# Interface mutations in a minibinder against a recombinase

The target is a recombinase.

Target sequence: MANEIDIYDAKNLNTATVKKFLKGGGQASDEELAMLLAISRNQNMNPFMKEVYFIKYGSAAAQIVVSRDFYRKRAFQNPNFAGIEVGVIVLNKDGVLEHNEGTFKTKDQELVGAWARVHLKNTEIPVYVAVSYDEYVQMKNGQPNSMWTNKPCTMLGKVAESQALRMAFPAEFSGTYGEEEYPEPEKEPREVNGVKEPDRAQIESFDKENYAARKIEELKEKAQPQKEFVEEIGEAIDEITAEDF

Starting binder: MSKVLIYMYEAVQYLLKAKALAPHSRDILMAVNYLKSVYDQYVAAGSEEEKERLRGRARNARNAAQAVYEYIKSQ

Predicted structure:
Amino acid sequence: MANEIDIYDAKNLNTATVKKFLKGGGQASDEELAMLLAISRNQNMNPFMKEVYFIKYGSAAAQIVVSRDFYRKRAFQNPNFAGIEVGVIVLNKDGVLEHNEGTFKTKDQELVGAWARVHLKNTEIPVYVAVSYDEYVQMKNGQPNSMWTNKPCTMLGKVAESQALRMAFPAEFSGTYGEEEYPEPEKEPREVNGVKEPDRAQIESFDKENYAARKIEELKEKAQPQKEFVEEIGEAIDEITAEDF
Amino acid sequence: MSKVLIYMYEAVQYLLKAKALAPHSRDILMAVNYLKSVYDQYVAAGSEEEKERLRGRARNARNAAQAVYEYIKSQ
């Protein structure tokens, strides 16, 4: 009996398969196809499983776009995953903000945000994300589109969840965007993966020496003009991106 | 000092350290592209109010950069 290649195993993907599942009408270069292939194999992403698709619009870089359930499915397979909580942030009639458990609200509450918390067995403090409604709602002709009109809590909760999972598991989700983040119009100034208040656990789990905080204190003490600070950040971004990927 | 700038500076420092450890990491590319989007909007902003509205995005860029660095460092 001959061995058949399992097309559902991402390690058996090839460039022809990547081309077959390419959407958006743009032409991907051989280098882009090789990159999409390498990421898909490394992340065990298989378009035959309907977990992902590849998108290329014009000259823009080719991207991997994942289904909204992909992040949750892969998180459950990670041995360090210890659970996720998702909810909305609402403004009560009394003007008090409340974090609701779950993506639900009463009609007397105004939706202003959503939050997600990822618990990891290998860290003491969970990864926390909060996002603002106004920054993520997707508009069509000046109004929320049909999904954001009909299911705003669900949609915003998915944004928070996807961001929290991507932040908690960067190796598994590098180079991906959720459907809720990618297929809509580009709107740079107001589109935010906004976290209203960072979870202190993320800072404390990072580096006990507080390297970045020490450097910022030095810059403040030197009375450095804010313009030079902005330029320093831009130069560093350019340095980081100088090598092609 | 603007917290937006502080967050972006922290993000840059995490990514510089991550880049030194893993120069070709695609996780770094993702995080720096997100940071660059925030930075470009900050530079293009026409008012201090507009810049301040970027605080959440800048914080996310810092948090993503931190997560990328911690993952790479743990390898």

All structures and binding changes here come from computational predictions, not from measurements.

## Binder positions 57 and 27 and their surroundings

The first step puts phenylalanine in place of the binder's Arg57 and leucine in place of Arg62, both on helix 3. The predicted effect is neutral, so the starting design remains the baseline. Arg57 rests against target Val192 and Arg62 grazes target Ile203, while neither replacement finds a lasting partner in the shifted pose.

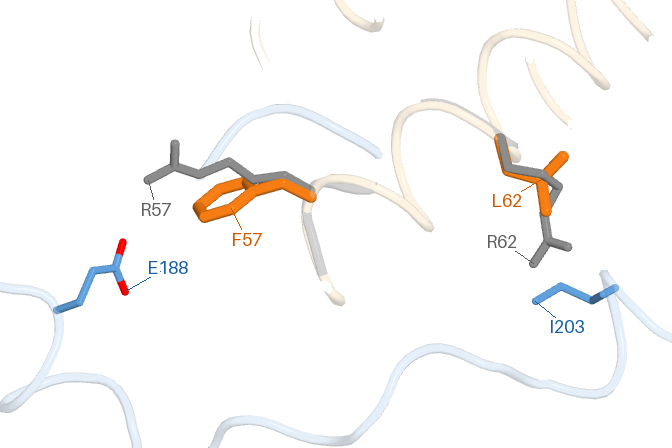
Phenylalanine and leucine in place of Arg57 and Arg62 near target Glu188 and Ile203, with the old binder overlaid on the new pose, old side chains gray, new ones orange and target residues blue. Each close-up shows one of several predicted models, with close polar atoms joined by dashes; only those that persist from model to model count as bonds in the text.

Next comes serine in place of Asp27 on binder helix 2, and the predicted effect is again neutral. The binder shifts, but neither side chain holds a consistent contact with the target. Asp27 stays.

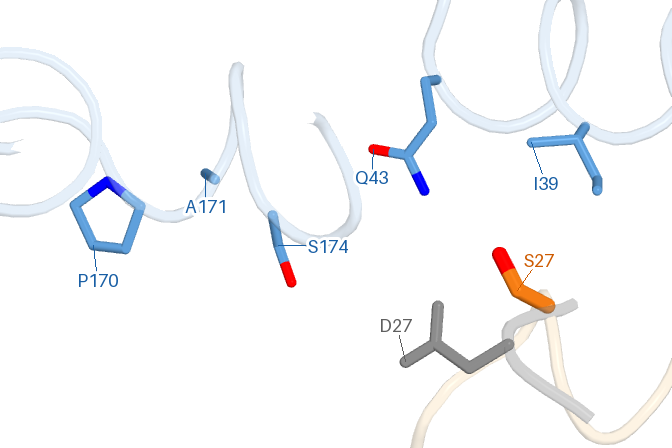
Serine in place of Asp27, with target Ile39, Gln43, Pro170 and Ser174.

Glutamate in place of binder Arg57 has a strongly positive predicted effect and becomes the baseline. The contact with target Val192 gives way to a salt bridge with target Arg166, although the like-charged Glu181 lies nearby. The pose shifts, bringing binder Arg26 against target Asn122, and binder Asp27 against target Thr123 and the Glu124 backbone. Since phenylalanine brings no gain in the first step, the benefit probably comes from adding a negative charge more than from removing arginine.

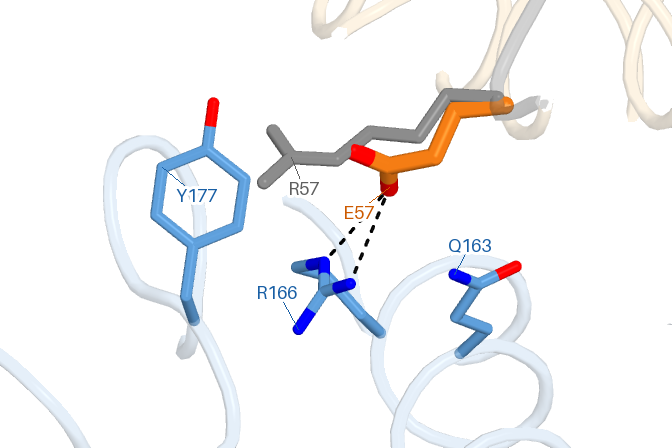
Glutamate in place of Arg57, with target Gln163, Arg166 and Tyr177.

With leucine in place of binder Asp27, the predicted effect is strongly negative, and the mutation is dropped. In this baseline, aspartate lies against target Thr123 and Glu124 and hydrogen-bonds to the backbone of Glu124 and Ile125. A leucine side chain cannot make those bonds, and it only brushes target Met35 in a different pose. Serine was probably tolerated earlier because position 27 had not yet engaged this loop.

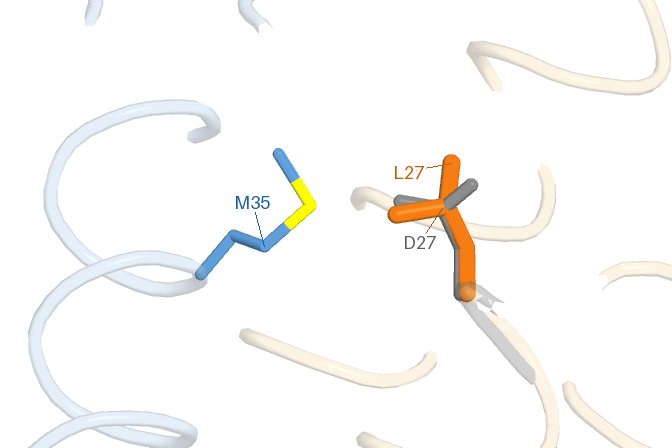
Leucine in place of Asp27, with target Met35.

The next step combines glutamate in place of Asp27 with glutamine in place of Ala64 on binder helix 3. The predicted effect is positive, and both enter the baseline. Glu27 stays on the target loop but loses the bond to Ile125. Gln64 keeps alanine's contact with target Met167, and its amide adds hydrogen bonds to the backbone of target Pro126 and Tyr128. These could explain the gain, though this step alone cannot separate the mutations.

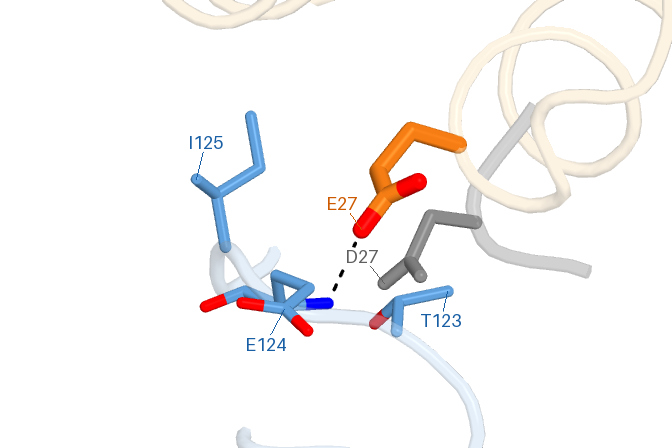
Glutamate in place of Asp27, with target Thr123, Glu124 and Ile125.

## Helix 2 and the target helices around Arg166 and Ile237

Arginine in place of both Val32 and Glu57 in the binder gives a large negative predicted effect, so neither is kept. Arg32 retains valine's contacts with target Ile240 and Thr241, adding a backbone bond to Ile237 and a salt bridge with Asp238. Arg57 pairs with target Glu181 but now brings positive charge close to target Arg166, and the pose shifts. Given the earlier result at position 57, the charge reversal is a likely cause, and the new salt bridges do not rescue the design.

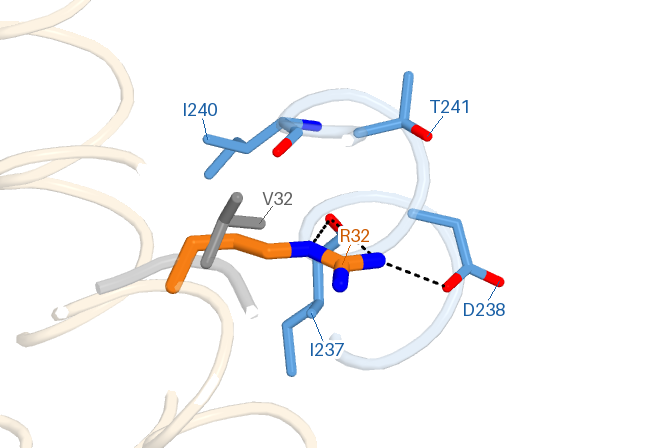
Arginine in place of Val32, with target Ile237, Asp238, Ile240 and Thr241.

For alanine in place of binder Tyr34 and methionine in place of Arg59, the predicted effect is neutral and the baseline stands. Ala34 still touches target Met167 but no longer reaches Arg166. On helix 3, Met59 gives up a salt bridge with target Glu135 and just skims Ala130. Neither the ring nor that charge pair seems essential.

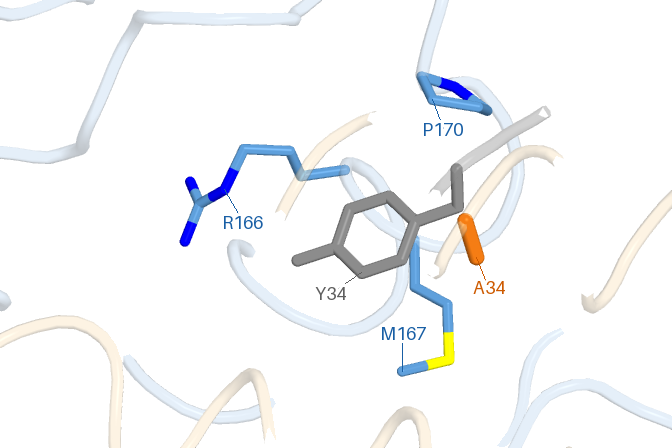
Alanine in place of Tyr34, with target Arg166, Met167 and Pro170.

Isoleucine in place of Lys19 on binder helix 1, together with lysine in place of Tyr39 on helix 2, has a negative predicted effect. Tyr39 lies across target Val230, Ile233, Gly234 and Ile237 and hydrogen-bonds to the Val230 backbone, whereas lysine reaches only Ile237. Ile19 still touches target Ile240 but loses the bond to its backbone. Poorer coverage of the hydrophobic helix is a plausible cause, though either mutation may contribute. Both are discarded.

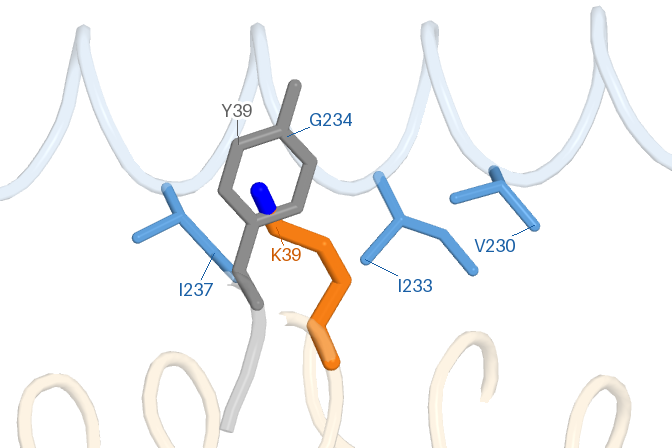
Lysine in place of Tyr39, with target Val230, Ile233, Gly234 and Ile237.

## Helix 1, its following loop and the target's C-terminal end

When the binder takes arginine in place of Lys19 and tyrosine in place of Val68, the predicted effect is neutral, and neither carries forward. Arg19 moves the backbone hydrogen bond from target Ile240 to Glu239 and forms a salt bridge with Glu243. Tyr68 sits against target Ile125, as valine does. A long, positive side chain suits this acidic tail, but the extra pairing brings no evident advantage.

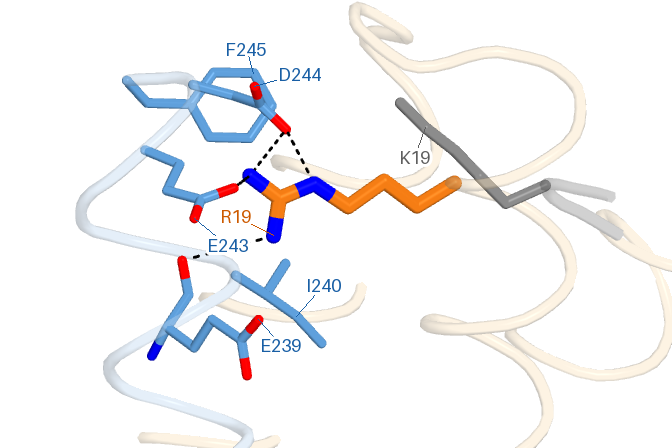
Arginine in place of Lys19, with target Glu239, Ile240, Glu243 and Phe245.

Asparagine in place of binder Pro23 and leucine in place of Ala61 also have a neutral predicted effect, leaving the baseline unchanged. The loop proline only grazes target Asp244 and Phe245, and asparagine has no regular partner. Position 61 makes marginal contact with target Met167 either way, so both sites appear peripheral.

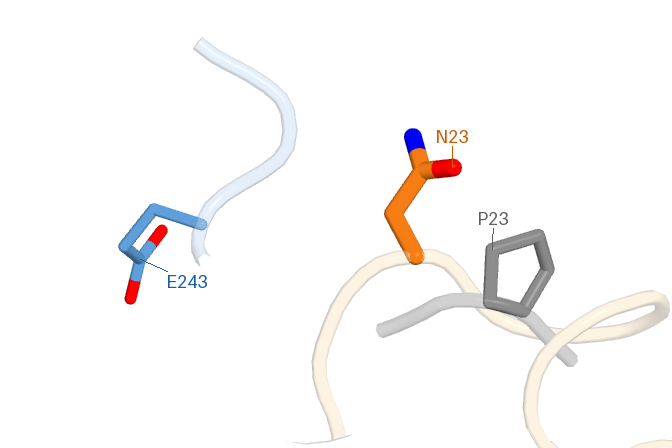
Asparagine in place of Pro23, with target Glu243.

The following step puts phenylalanine in place of binder Leu16 and serine in place of Tyr39. Its predicted effect is strongly negative, and it is set aside. In a shifted pose, Phe16 keeps leucine's contact with target Ile240 and adds Lys208, Ala236 and Glu239. Ser39 loses the bond to target Val230 and hardly reaches Ile233, Gly234 or Ile237. Both steps that remove Tyr39 fare poorly, which suggests that its ring and reach matter, although neither changes it alone.

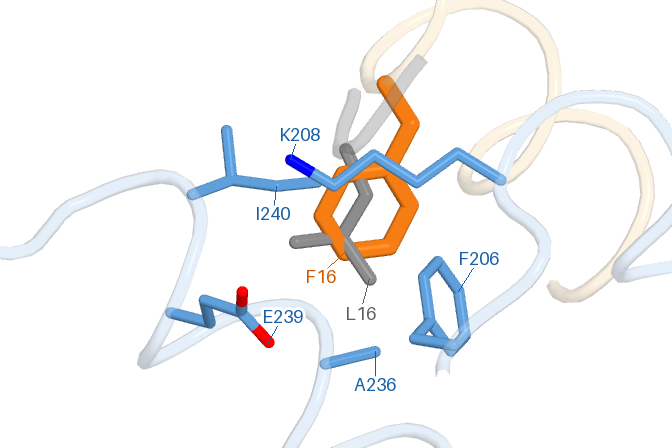
Phenylalanine in place of Leu16, with target Lys208, Ala236, Glu239 and Ile240.

Serine in place of His24 in the binder's loop comes with aspartate in place of Glu27. The predicted effect is positive, making this the baseline. His24 bonds to the backbone of target Asp244, whereas Ser24 nestles against Phe245. Asp27 recovers the backbone bond to target Ile125, while binder Lys19 loses contact with target Ile240. The shorter acid may fit the target loop better, but serine could share the credit.

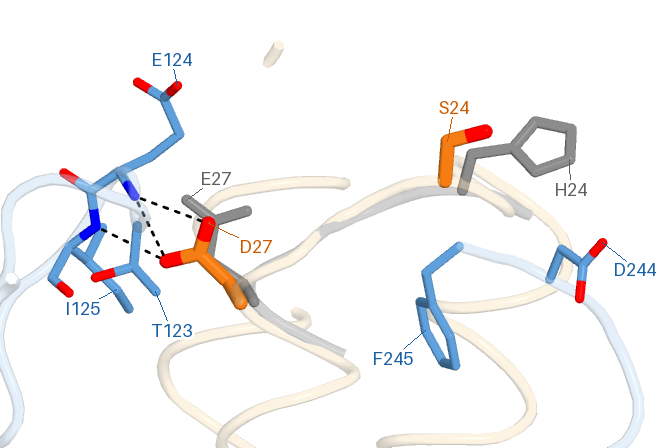
Aspartate in place of Glu27 and serine in place of His24, with target Thr123, Glu124, Ile125, Asp244 and Phe245.

## Helix 3 and the surface around target Met167

With histidine in place of binder Lys19 and phenylalanine in place of Asn60, the predicted effect is strongly negative, so the baseline holds. His19 trades contact with target Phe245 for Ile240 and a hydrogen bond to Glu243. Phe60 keeps asparagine's contacts with target Val129 and Met167 and adds Val131, but it presses against Gln163 without the former hydrogen bond. Depriving that polar group of a partner may be costly, though the histidine cannot be ruled out.

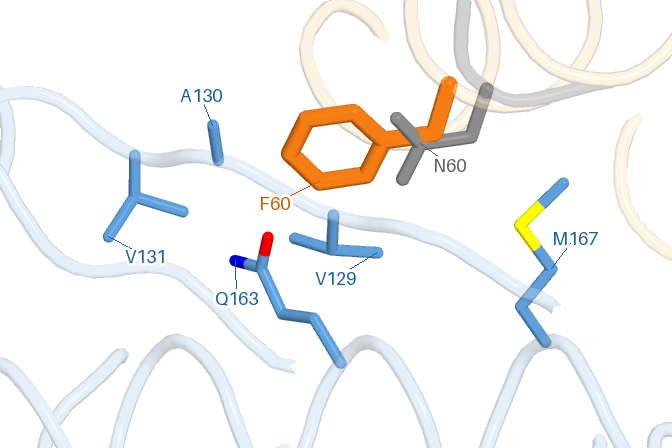
Phenylalanine in place of Asn60, with target Val129, Val131, Gln163 and Met167.

Alanine in place of binder Gln64, made on its own, has a large negative predicted effect. Contact with target Met167 survives, but the backbone bonds to Pro126 and Tyr128 disappear, and binder Val68 comes away from target Ile125. This isolates the value of glutamine, which probably works by fastening helix 3 to the target backbone. Gln64 stays.

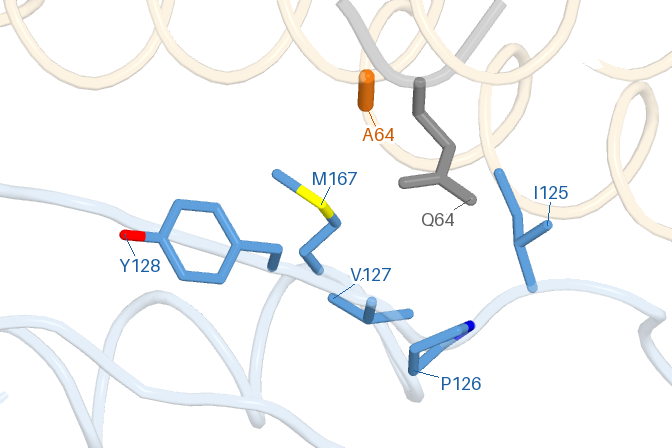
Alanine in place of Gln64, with target Ile125, Pro126, Tyr128 and Met167.

## Along helices 1 and 2

The predicted effect of asparagine in place of binder Glu10, paired with phenylalanine in place of Tyr34, is neutral. Glu10 has no settled partner, while Asn10 hydrogen-bonds to target Asp207 and Asn210 and the backbone of Tyr211 and Ala212. Phe34 keeps target Met167 but loses Arg166, and binder Tyr42 loses its bond to target Gln226. The contacts do not clearly explain why the new bonds bring no gain. Neither mutation is retained.

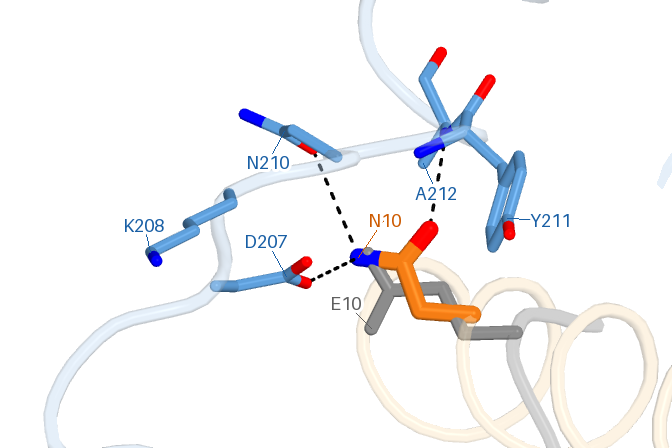
Asparagine in place of Glu10, with target Asp207, Asn210, Tyr211 and Ala212.

Tyrosine in place of binder Lys19 and leucine in place of Ile28 give a strongly negative predicted effect and are not kept. Both original residues rest on target Phe245. Tyr19 moves to target Ile240, and Leu28 makes no sustained contact. Loosening the hold on Phe245 is a reasonable explanation, with each mutation's share unknown.

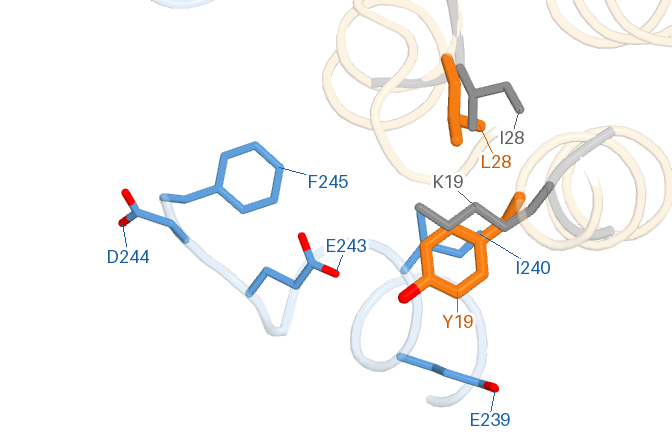
Tyrosine in place of Lys19 and leucine in place of Ile28, with target Ile240, Glu243 and Phe245.

## What this target wants from a binder

The best design overall carries serine in place of His24, glutamate in place of Arg57 and glutamine in place of Ala64. Its predicted binding is far better than that of the start, and its interface is modelled with confidence.

Final binder: MSKVLIYMYEAVQYLLKAKALAPSSRDILMAVNYLKSVYDQYVAAGSEEEKERLRGEARNARNQAQAVYEYIKSQ

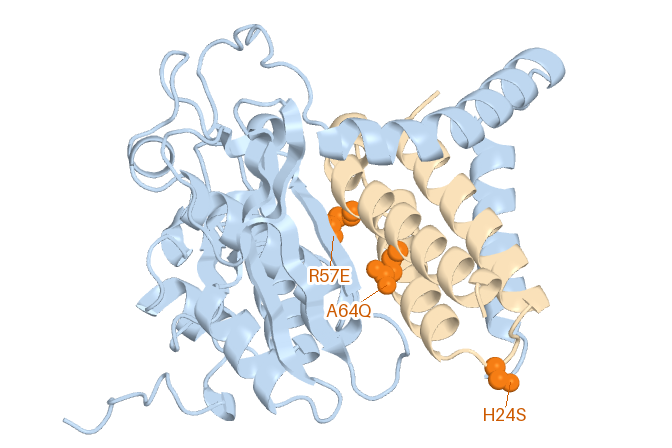
The final complex, with the target pale blue, the binder pale orange and side chains that differ from the start as orange spheres.

The predictions most clearly favor three polar anchors on the binder, each supported by a single mutation. Position 57 calls for an acid facing target Arg166, and position 64 for a glutamine that reaches the backbone of target Pro126 and Tyr128. Position 27 suits an acid, possibly best as aspartate, against the backbone of target Glu124 and Ile125.

Paired mutations give more tentative support to binder Tyr39 across the target helix from Val230 to Ile237, Asn60 beside target Gln163, and Lys19, Ser24 and Ile28 around target Phe245. Binder Leu5, Met8, Tyr9, Val12 and Leu35 supply further hydrophobic packing along that target helix, though they are never varied.

The predictions disfavor arginine at binder position 57, leucine at 27 and alanine at 64, and they caution against replacing Tyr39 with a small or charged residue. They do not reliably reward extra bulk or extra contacts, least of all when an existing anchor is lost along the way.